# Fitting an antibody to an Xre/MbcA/ParS-like antitoxin domain

The surface this binder covers lies toward the target's C-terminus: helices bearing both hydrophobic and charged side chains, a loop between them, and a tail with tyrosines and accessible backbone groups. The target is an antitoxin Xre/MbcA/ParS-like toxin-binding domain-containing protein from Cyclobacteriaceae, and the binder is an antibody Fv. Every structure and binding outcome here is computed rather than measured.

Target sequence: MKNYSEKFETLTKDKFQNIMEEPMDIYLVANQGLAASFLSKFKEAFSLGLSQIAAILSSSEPTLYRRIKENKSLPKQEAIKLLEATDMFFHGEEVIGSKENFFKWMELPNTALGGLTPMEVISYPEGISKVRDLLHRIEYGVYS

Starting binder: VH: DVQLQESGPSLVKPSQTLSLTCSVTGDSSRSRYWSWIRKFPGNRLEYMGYVSSNGNTNYNPSLKSRISITRDTSKNQYYLDLNSVTTEDTATYYCANQGFNYWGQGTLVTVSA VL: DIVLTQSPATLSVTPGNSVSLSCRASQSVYQVLHWYQQKSHESPRLLIKAARILASGIPSRFSGSGSGTDFTLSINSVETEDFGMYFCQQTNKLPLTFGGGTKLEIK

This is the structural model for those sequences.
């Protein structure tokens, strides 16, 4: 328990980065079953509240709390979204230069997102991909 | 932390190829793209292009047939070749990581007969 | 190519006063615009990322604003170490481009 952040960073950098190097890796992990304890690792790694995570997953705080306590596999749709968010967050920290600055950026209204914040956008359908595309433009511009 | 350093000749004759090396030390595992930028006399900056860790490249169209950026991942080195140089290619050349938060010190290359 | 026009070309200021530097893009770059400082005989240093985000280690007297085509770098209470060149850069579209720079000098 007391090393969740450290274990999450080690596991995520070694396994999720390798797993997520291929477009299909997220679906493979979701099909194998992603334990609900990953919610706790995600929450600690990115310093998010359960209400924010619930919005991202189109779920509710009580539902996520119960999933964590029961520690069963997440529903596939929640697992996929959580893994997509994890991948995007790690890339965003790299692009912006630090975790602190990335999450400041995530809370700022953005005209490329119609005046919504990136944090608001990632709770909508295709929102994670739209924020990822914006991060790519900040880093290198649009690639074809 | 990442450290970058440019190296190569400081003087090149017109029509020759300018060849520079960017040596990268420290923890470069978070960077996938390495760029070359040059600064002309008069303080104008020009983006030249990048190479990725996977060998993909993108070049400024203004340099398209003259530029080649390559890499040796085993040495963590990135190379700039600029062919058929003229005196207008006299500039300070920099390499930088993705995000442009780490730059080399720069190396002045003078193109003169 | 996206042209970034910086104004003024030179800005003279007495230390302690505040200044604003302008960067205008030839087409919208949304907020995908960055600011750099370059002092004599030094490499460029990232100040502001994505129009408004202060880079690590940069003093809070620096701030950025704007979106679309009009951007501003502001320096509250200029200090003597702030004199030098300032460049904006866009990464919204390839090729990446820089502005022509503003020289900040002592009045």
């Amino acid at each position: 328990m007391k090393n969740y952040s450290e274990k999450f960073e080690t596991l995520t950098k070694d396994k999720f980065q390798n797993i997520m190097e291929e477009p299909m890796d997220i679906y493979l992990v979701a099909n194998q079953g992603l334990a609900a304890s990953f919610l706790s690792k995600f929450k600690e790694a990115f310093s998010l509240g359960l209400s924010q995570i619930a919005a991202i997953l189109s779920s509710s705080e009580p539902t996520l709390y119960r999933r964590i306590k029961e520690n069963k596999s997440l529903p596939k749709q929640e697992a996929i979204k959580l893994l997509e968010a994890t991948d995007m967050f790690f890339h965003g920290e790299e692009v912006i230069g630090s975790k602190e600055n990335f999450f400041k950026w995530m809370e700022l209204p953005n005209t490329a997102l119609g005046g919504l914040t990136p944090m608001e956008v990632i709770s909508y359908p295709e929102g994670i991909s739209k924020v990822r595309d914006l991060l790519h433009r900040i880093e290198y511009g649009v690639y074809s | 932390d990442v450290q970058l350093q440019e190296s190569g000749p400081s003087l090149v004759k017109p029509s020759q190829t300018l060849s520079l090396t960017c040596s990268v030390t420290g923890d470069s595992s978070r960077s996938r793209y390495w760029s070359w930028i040059r600064k002309f006399p008069g303080n104008r900056l020009e983006y030249m292009g990048y190479v990725s860790s996977n060998g993909n490249t993108n070049y400024n169209p203004s340099l398209k047939s003259r530029i080649s950026i390559t890499r040796d991942t085993s040495k963590n080195q990135y190379y700039l070749d600029l062919n058929s140089v003229t005196t207008e290619d006299t500039a300070t050349y920099y390499c930088a990581n993705q995000g442009f938060n780490y730059w080399g010190q720069g190396t002045l290359v003078t193109v003169s007969a | 190519d996206i042209v970034l026009t910086q104004s003024p070309a030179t800005l003279s200021v007495t230390p302690g006063n505040s200044v604003s530097l302008s960067c205008r893009a030839s087409q919208s770059v949304y907020q995908v615009l960055h600011w750099y400082q370059q002092k004599s005989h030094e490499s460029p240093r990232l100040l502001i990322k994505a129009a408004r985000i202060l880079a690590s280690g940069i003093p809070s007297r620096f701030s950025g604003s704007g979106s679309g085509t009009d951007f501003t770098l502001s320096i509250n209470s200029v200090e003597t170490e702030d004199f030098g060149m300032y460049f904006c850069q866009q990464t919204n579209k390839l090729p990446l481009t820089f502005g022509g720079g503003t020289k900040l000098e002592i009045k």

Binder residues are marked VH or VL, and unmarked residues belong to the target. Numbering runs sequentially along each chain, without an antibody scheme. Each trial edits the baseline, the best design so far, and is judged against it.

## The light-chain loops and CDR-H1

Does the VL Y30->E variant hold onto the target as well as the baseline? No, it is predicted to hold on less well. In CDR-L1, the tyrosine lies against T111 and A112 of the target loop. With glutamate, the complex has no reliable arrangement. A flexible, charged side chain probably makes a poor substitute for a broad ring over these small residues.

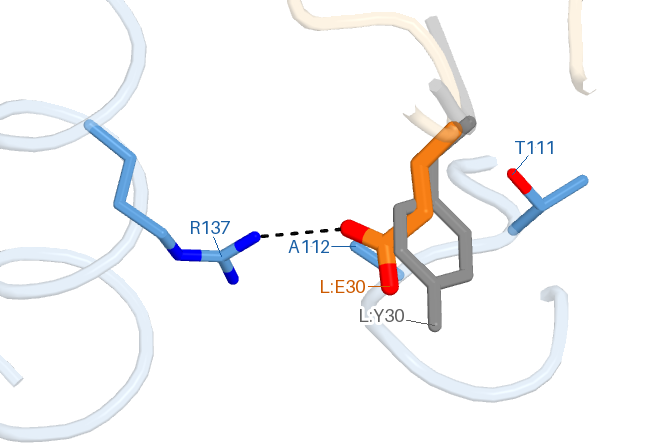
VL Y30->E near T111, A112 and R137, with the old side chain gray, the new one orange and target residues blue. Dashes in these pictures mark polar contacts in a single prediction; a bond that most other predictions lack is treated as absent in the text.

Is VL L94->W worth making? Not for binding; no real change is expected. The leucine in CDR-L3 rests on Y143 in the tail, whereas tryptophan rests on V142. Elsewhere, VH R30 comes near the like-charged K7. The larger ring seems only to exchange one packing partner for another, and leucine stays.

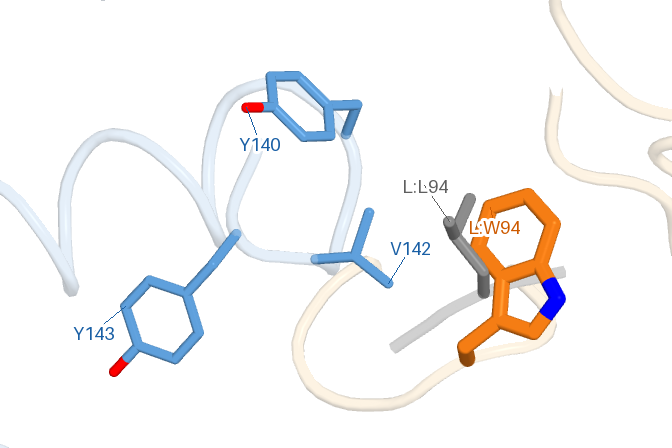
VL L94->W beside Y140, V142 and Y143.

Would VL A50->G disrupt binding? Yes, binding is predicted to suffer. This CDR-L2 alanine only grazes W105 and I138, yet the glycine variant cannot be placed on the target with confidence. Such light contact hardly explains the loss. The methyl group may fill a small gap, or glycine may make the loop too flexible.

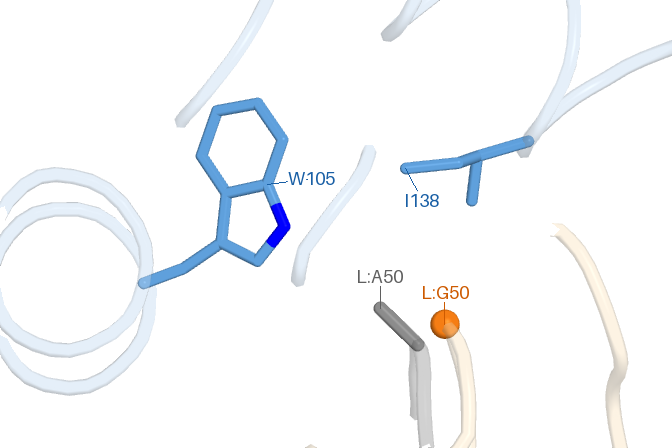
VL A50->G beside W105 and I138.

True or false: the VL L94->I variant binds less tightly than the baseline. False; predicted binding is roughly equal. Isoleucine packs against G141 and V142 instead of Y143, and VL K49 gains a hydrogen bond to the V95 backbone. The tail appears to accept several hydrophobic shapes here without preferring any, so the baseline stands.

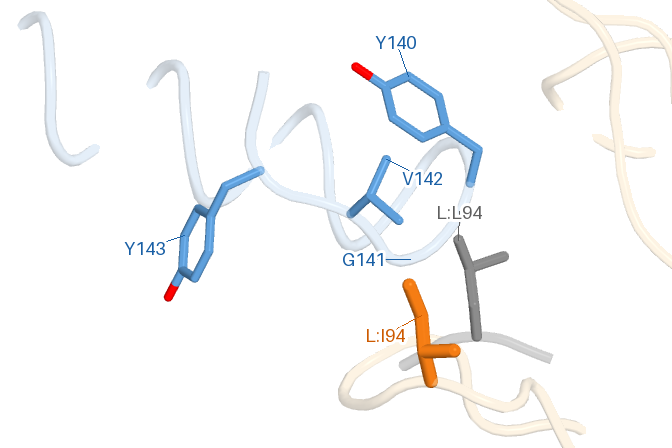
VL L94->I alongside Y140, G141, V142 and Y143.

In the model, does VH S28->P tighten or loosen the complex? Neither; it scarcely changes. Serine and proline both lack lasting contact with the target from this spot in CDR-H1. Nearby VH R30 stops packing against E94, at no evident cost. The edit is not kept.

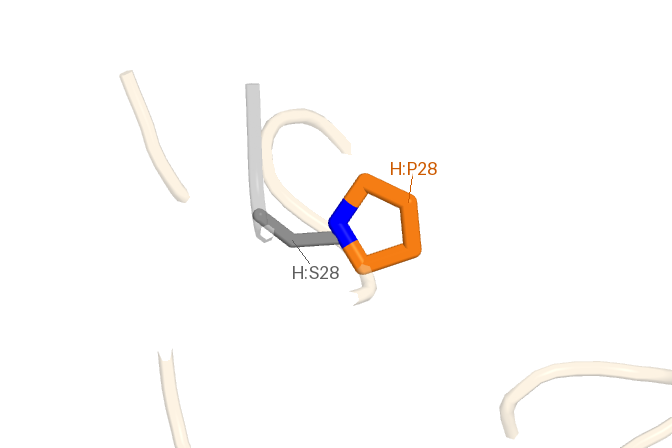
VH S28->P, with no target residue close enough to draw.

## The helical face

Does the VL I53->G variant keep the baseline's grip? No, its predicted hold is far weaker. The isoleucine in CDR-L2 nestles against I96, N101 and W105, and without it no dependable binding position emerges. Glycine has no side chain to cover this largely hydrophobic patch, which likely accounts for the loss.

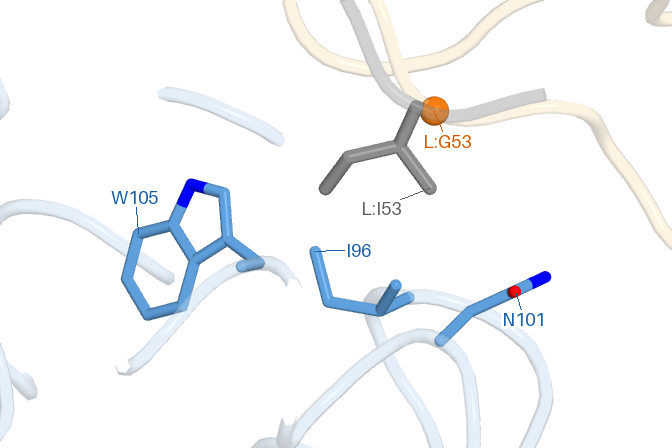
VL I53->G facing I96, N101 and W105.

What about VL N92->G: is it worthwhile? Probably not; binding is predicted to fall sharply. The CDR-L3 asparagine hydrogen-bonds to R137, while the glycine variant's placement is uncertain. Removing the amide takes away a partner for the arginine and may also loosen a loop whose neighboring VL T91 bonds to the target backbone.

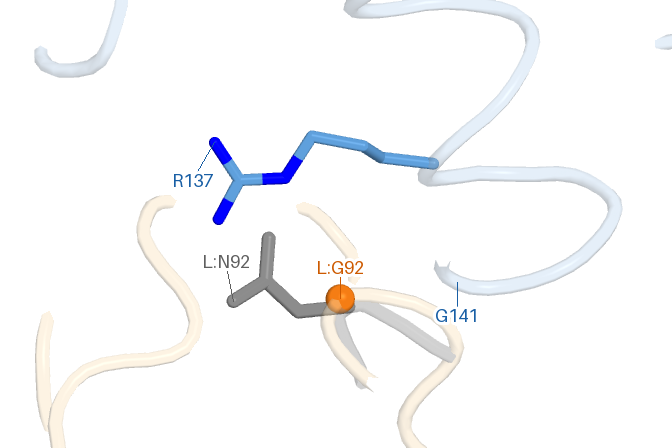
VL N92->G near R137 and G141.

Would VL I53->D disturb binding? Yes, severely, according to the prediction. No trustworthy complex forms with aspartate in place of the isoleucine that covers I96, N101 and W105. Burying a carboxylate there would mean stripping away its water with little compensation. Together with the glycine result, this suggests a need for nonpolar bulk.

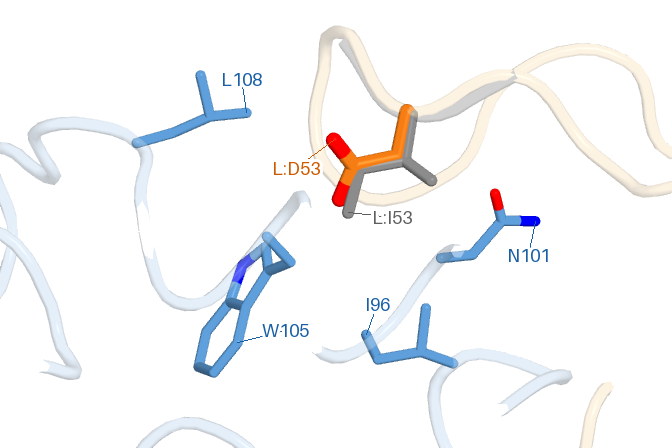
VL I53->D laid onto the earlier design's pose, with I96, N101, W105 and L108.

True or false: the VL V32->Y variant binds less tightly than the baseline. True, it is predicted to bind much less tightly. Valine in CDR-L1 sits against R137 and I138 on a target helix. The tyrosine variant finds no convincing fit, plausibly because its ring needs more room than the helix leaves.

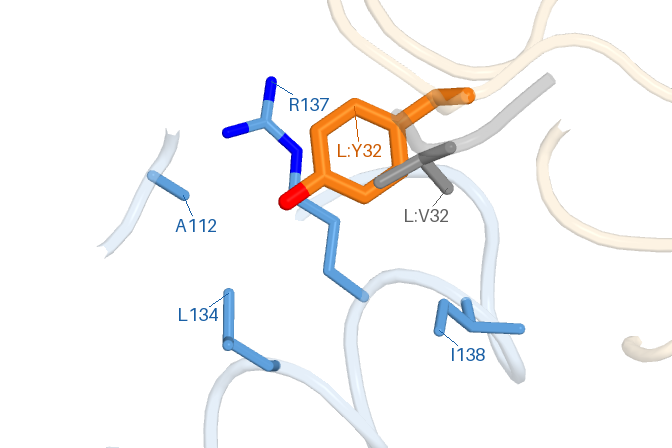
VL V32->Y among A112, L134, R137 and I138.

Does VL V32->L tighten or loosen the modelled complex? It loosens it greatly. Leucine keeps the hydrophobic character of the valine that meets R137 and I138, but the docking again becomes unreliable. It is only one carbon larger and branches farther from the backbone, so this site appears strict about size and shape.

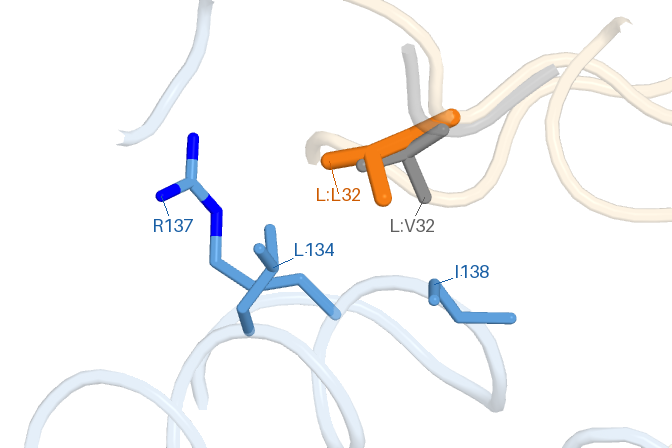
VL V32->L next to L134, R137 and I138.

## The helix end and the tail

Does the VH Y33->L variant hold on as well as before? Yes, and it is predicted to hold even better. Both tyrosine and leucine at this CDR-H1 position pack against Y140, so the contacts do not explain the gain. A smaller aliphatic side chain may simply sit more comfortably against the target's ring. VH L33 joins the baseline.

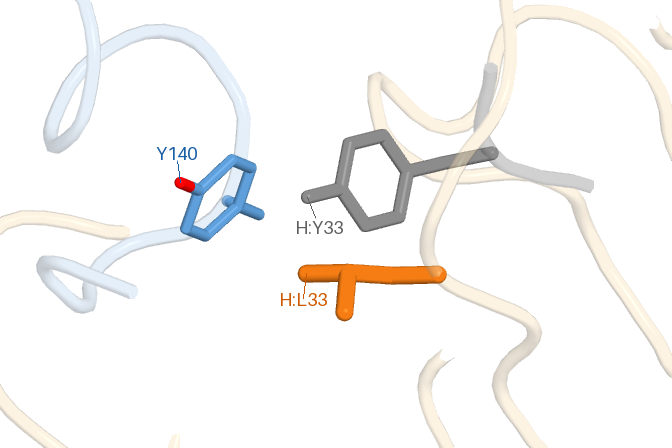
VH Y33->L against Y140.

Is VL H34->Y worth adopting? Probably not; a large drop in binding is predicted. The histidine at the end of CDR-L1 packs against I138 and hydrogen-bonds to its backbone. With tyrosine, the model cannot settle on a binding arrangement. The longer side chain probably overshoots the bonding position and crowds the helix end.

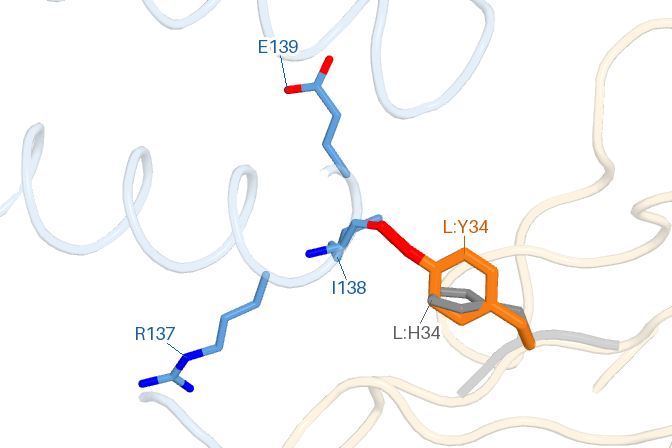
VL H34->Y near R137, I138 and E139.

Would VL L94->Q disrupt binding? No, it enhances predicted binding. In the current baseline, leucine packs against V142. Glutamine keeps that contact and adds a hydrogen bond to the Y140 backbone, while the main chains of VL Q94 and VL N92 both bond to that of V142. Farther off, VH Y50 now meets Y140, VL I53 trades I96 for K104, and VL A50 loses its packing on I138.

An amide can pair with the tail's backbone in a way the side chains of leucine, isoleucine and tryptophan did not, which may be its advantage, although those alternatives were tried before VH L33 was present. VL Q94 is carried forward.

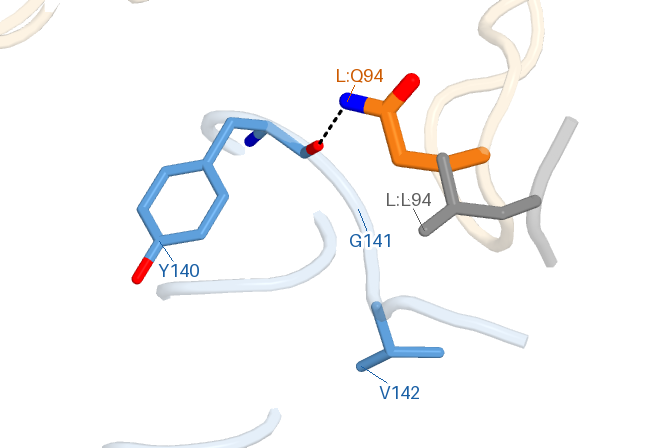
VL L94->Q beside Y140, G141 and V142.

True or false: the VL L96->F variant binds less tightly than the baseline. True, and the predicted loss is large. Leucine in CDR-L3 packs against Y140; phenylalanine reaches G141 as well, and VL N92 gains packing on R137. However, VL T91 loses its hydrogen bond to the R137 backbone, VL Y30 comes off T111, and VL Q94 no longer packs on V142. The ring seems to win local contact by displacing the surrounding interface.

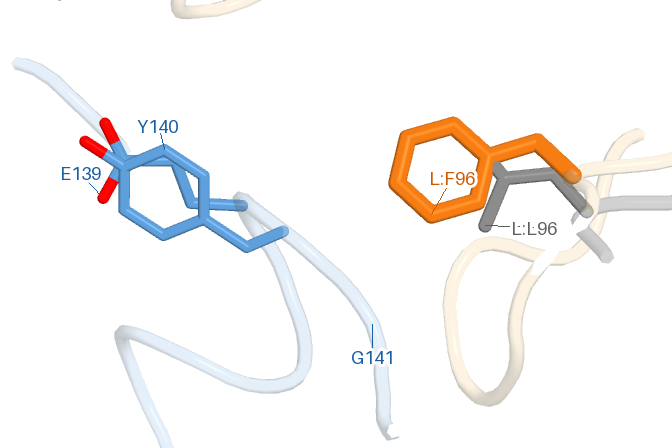
VL L96->F beside E139, Y140 and G141.

## The target loop and CDR-H2

In the model, does VL Q31->E tighten or loosen the complex? It tightens it. The CDR-L1 glutamine packs against N110 and hydrogen-bonds to it and to the backbones of P109 and T111. Glutamate gives up the bonds to P109 and N110, but packs on both N110 and T111 and bonds to the side chain and backbone of T111. A carboxylate is well suited to accepting hydrogen bonds from a threonine hydroxyl and a backbone NH, which may outweigh those losses. VL E31 enters the baseline.

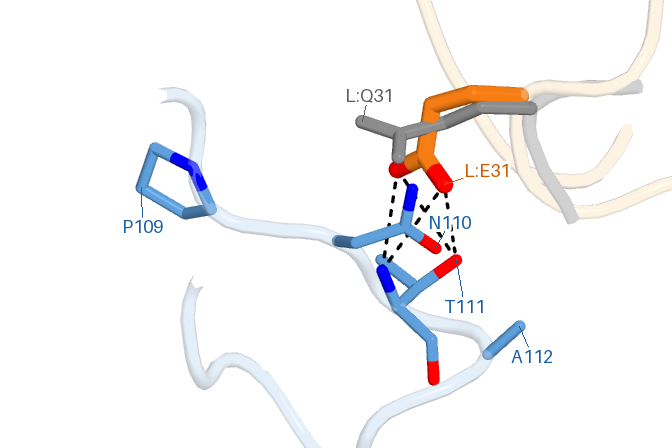
VL Q31->E along P109, N110, T111 and A112.

Does the VH N58->A variant still hold the target as well as before? Yes, about as well in the prediction. Asparagine and alanine at this CDR-H2 position both touch Y143, and VL N92 picks up packing against R137. The amide appears dispensable, but removing it brings no clear benefit, so asparagine remains.

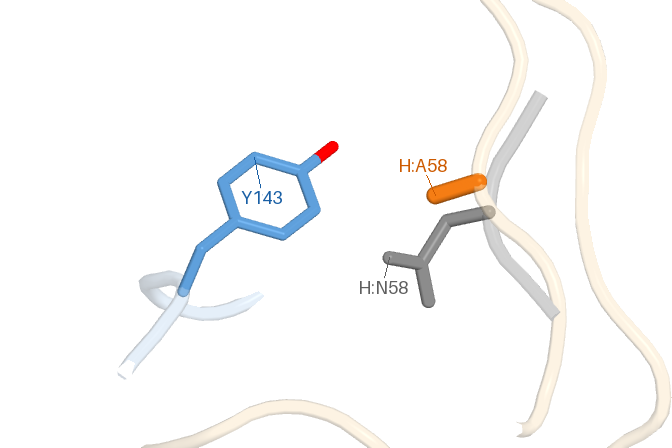
VH N58->A next to Y143.

## The whole interface

The best design carries VH Y33->L + VL L94->Q + VL Q31->E. It is predicted to bind far better than the starting design, and its interface is modelled with confidence.

Final binder: VH: DVQLQESGPSLVKPSQTLSLTCSVTGDSSRSRLWSWIRKFPGNRLEYMGYVSSNGNTNYNPSLKSRISITRDTSKNQYYLDLNSVTTEDTATYYCANQGFNYWGQGTLVTVSA VL: DIVLTQSPATLSVTPGNSVSLSCRASQSVYEVLHWYQQKSHESPRLLIKAARILASGIPSRFSGSGSGTDFTLSINSVETEDFGMYFCQQTNKQPLTFGGGTKLEIK

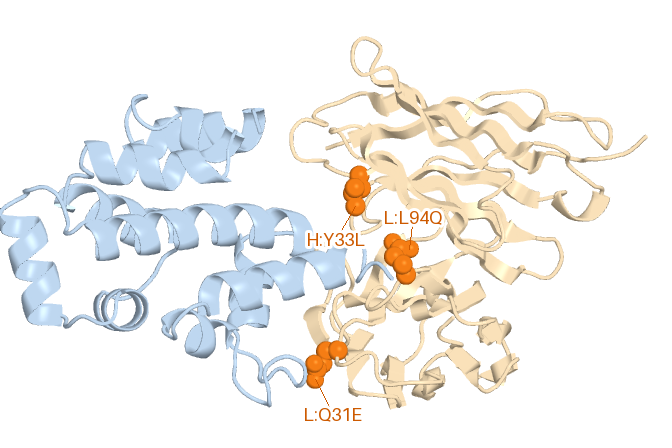
The whole final complex, with the target pale blue, the binder pale orange and side chains that differ from the start as orange spheres.

On the helical face, the predictions favor closely fitted hydrophobic groups: isoleucine at VL 53 over W105, valine at VL 32 against I138, and alanine rather than glycine at VL 50. At the helix end, they favor histidine at VL 34 and asparagine at VL 92, the partner of R137. VL T91, which was never varied, adds backbone bonds there.

Along the tail, they favor leucines at VH 33 and VL 96 around Y140, with glutamine at VL 94 to pair with the backbone. At the loop, they favor tyrosine at VL 30 over T111 and A112, and glutamate at VL 31 to accept hydrogen bonds from T111. VH 28 and VH 58 appear tolerant of the changes tried.

The predictions argue against larger side chains at VL 32, VL 34 and VL 96, glycine at VL 50, VL 53 and VL 92, and acidic replacements for the packing residues at VL 30 and VL 53.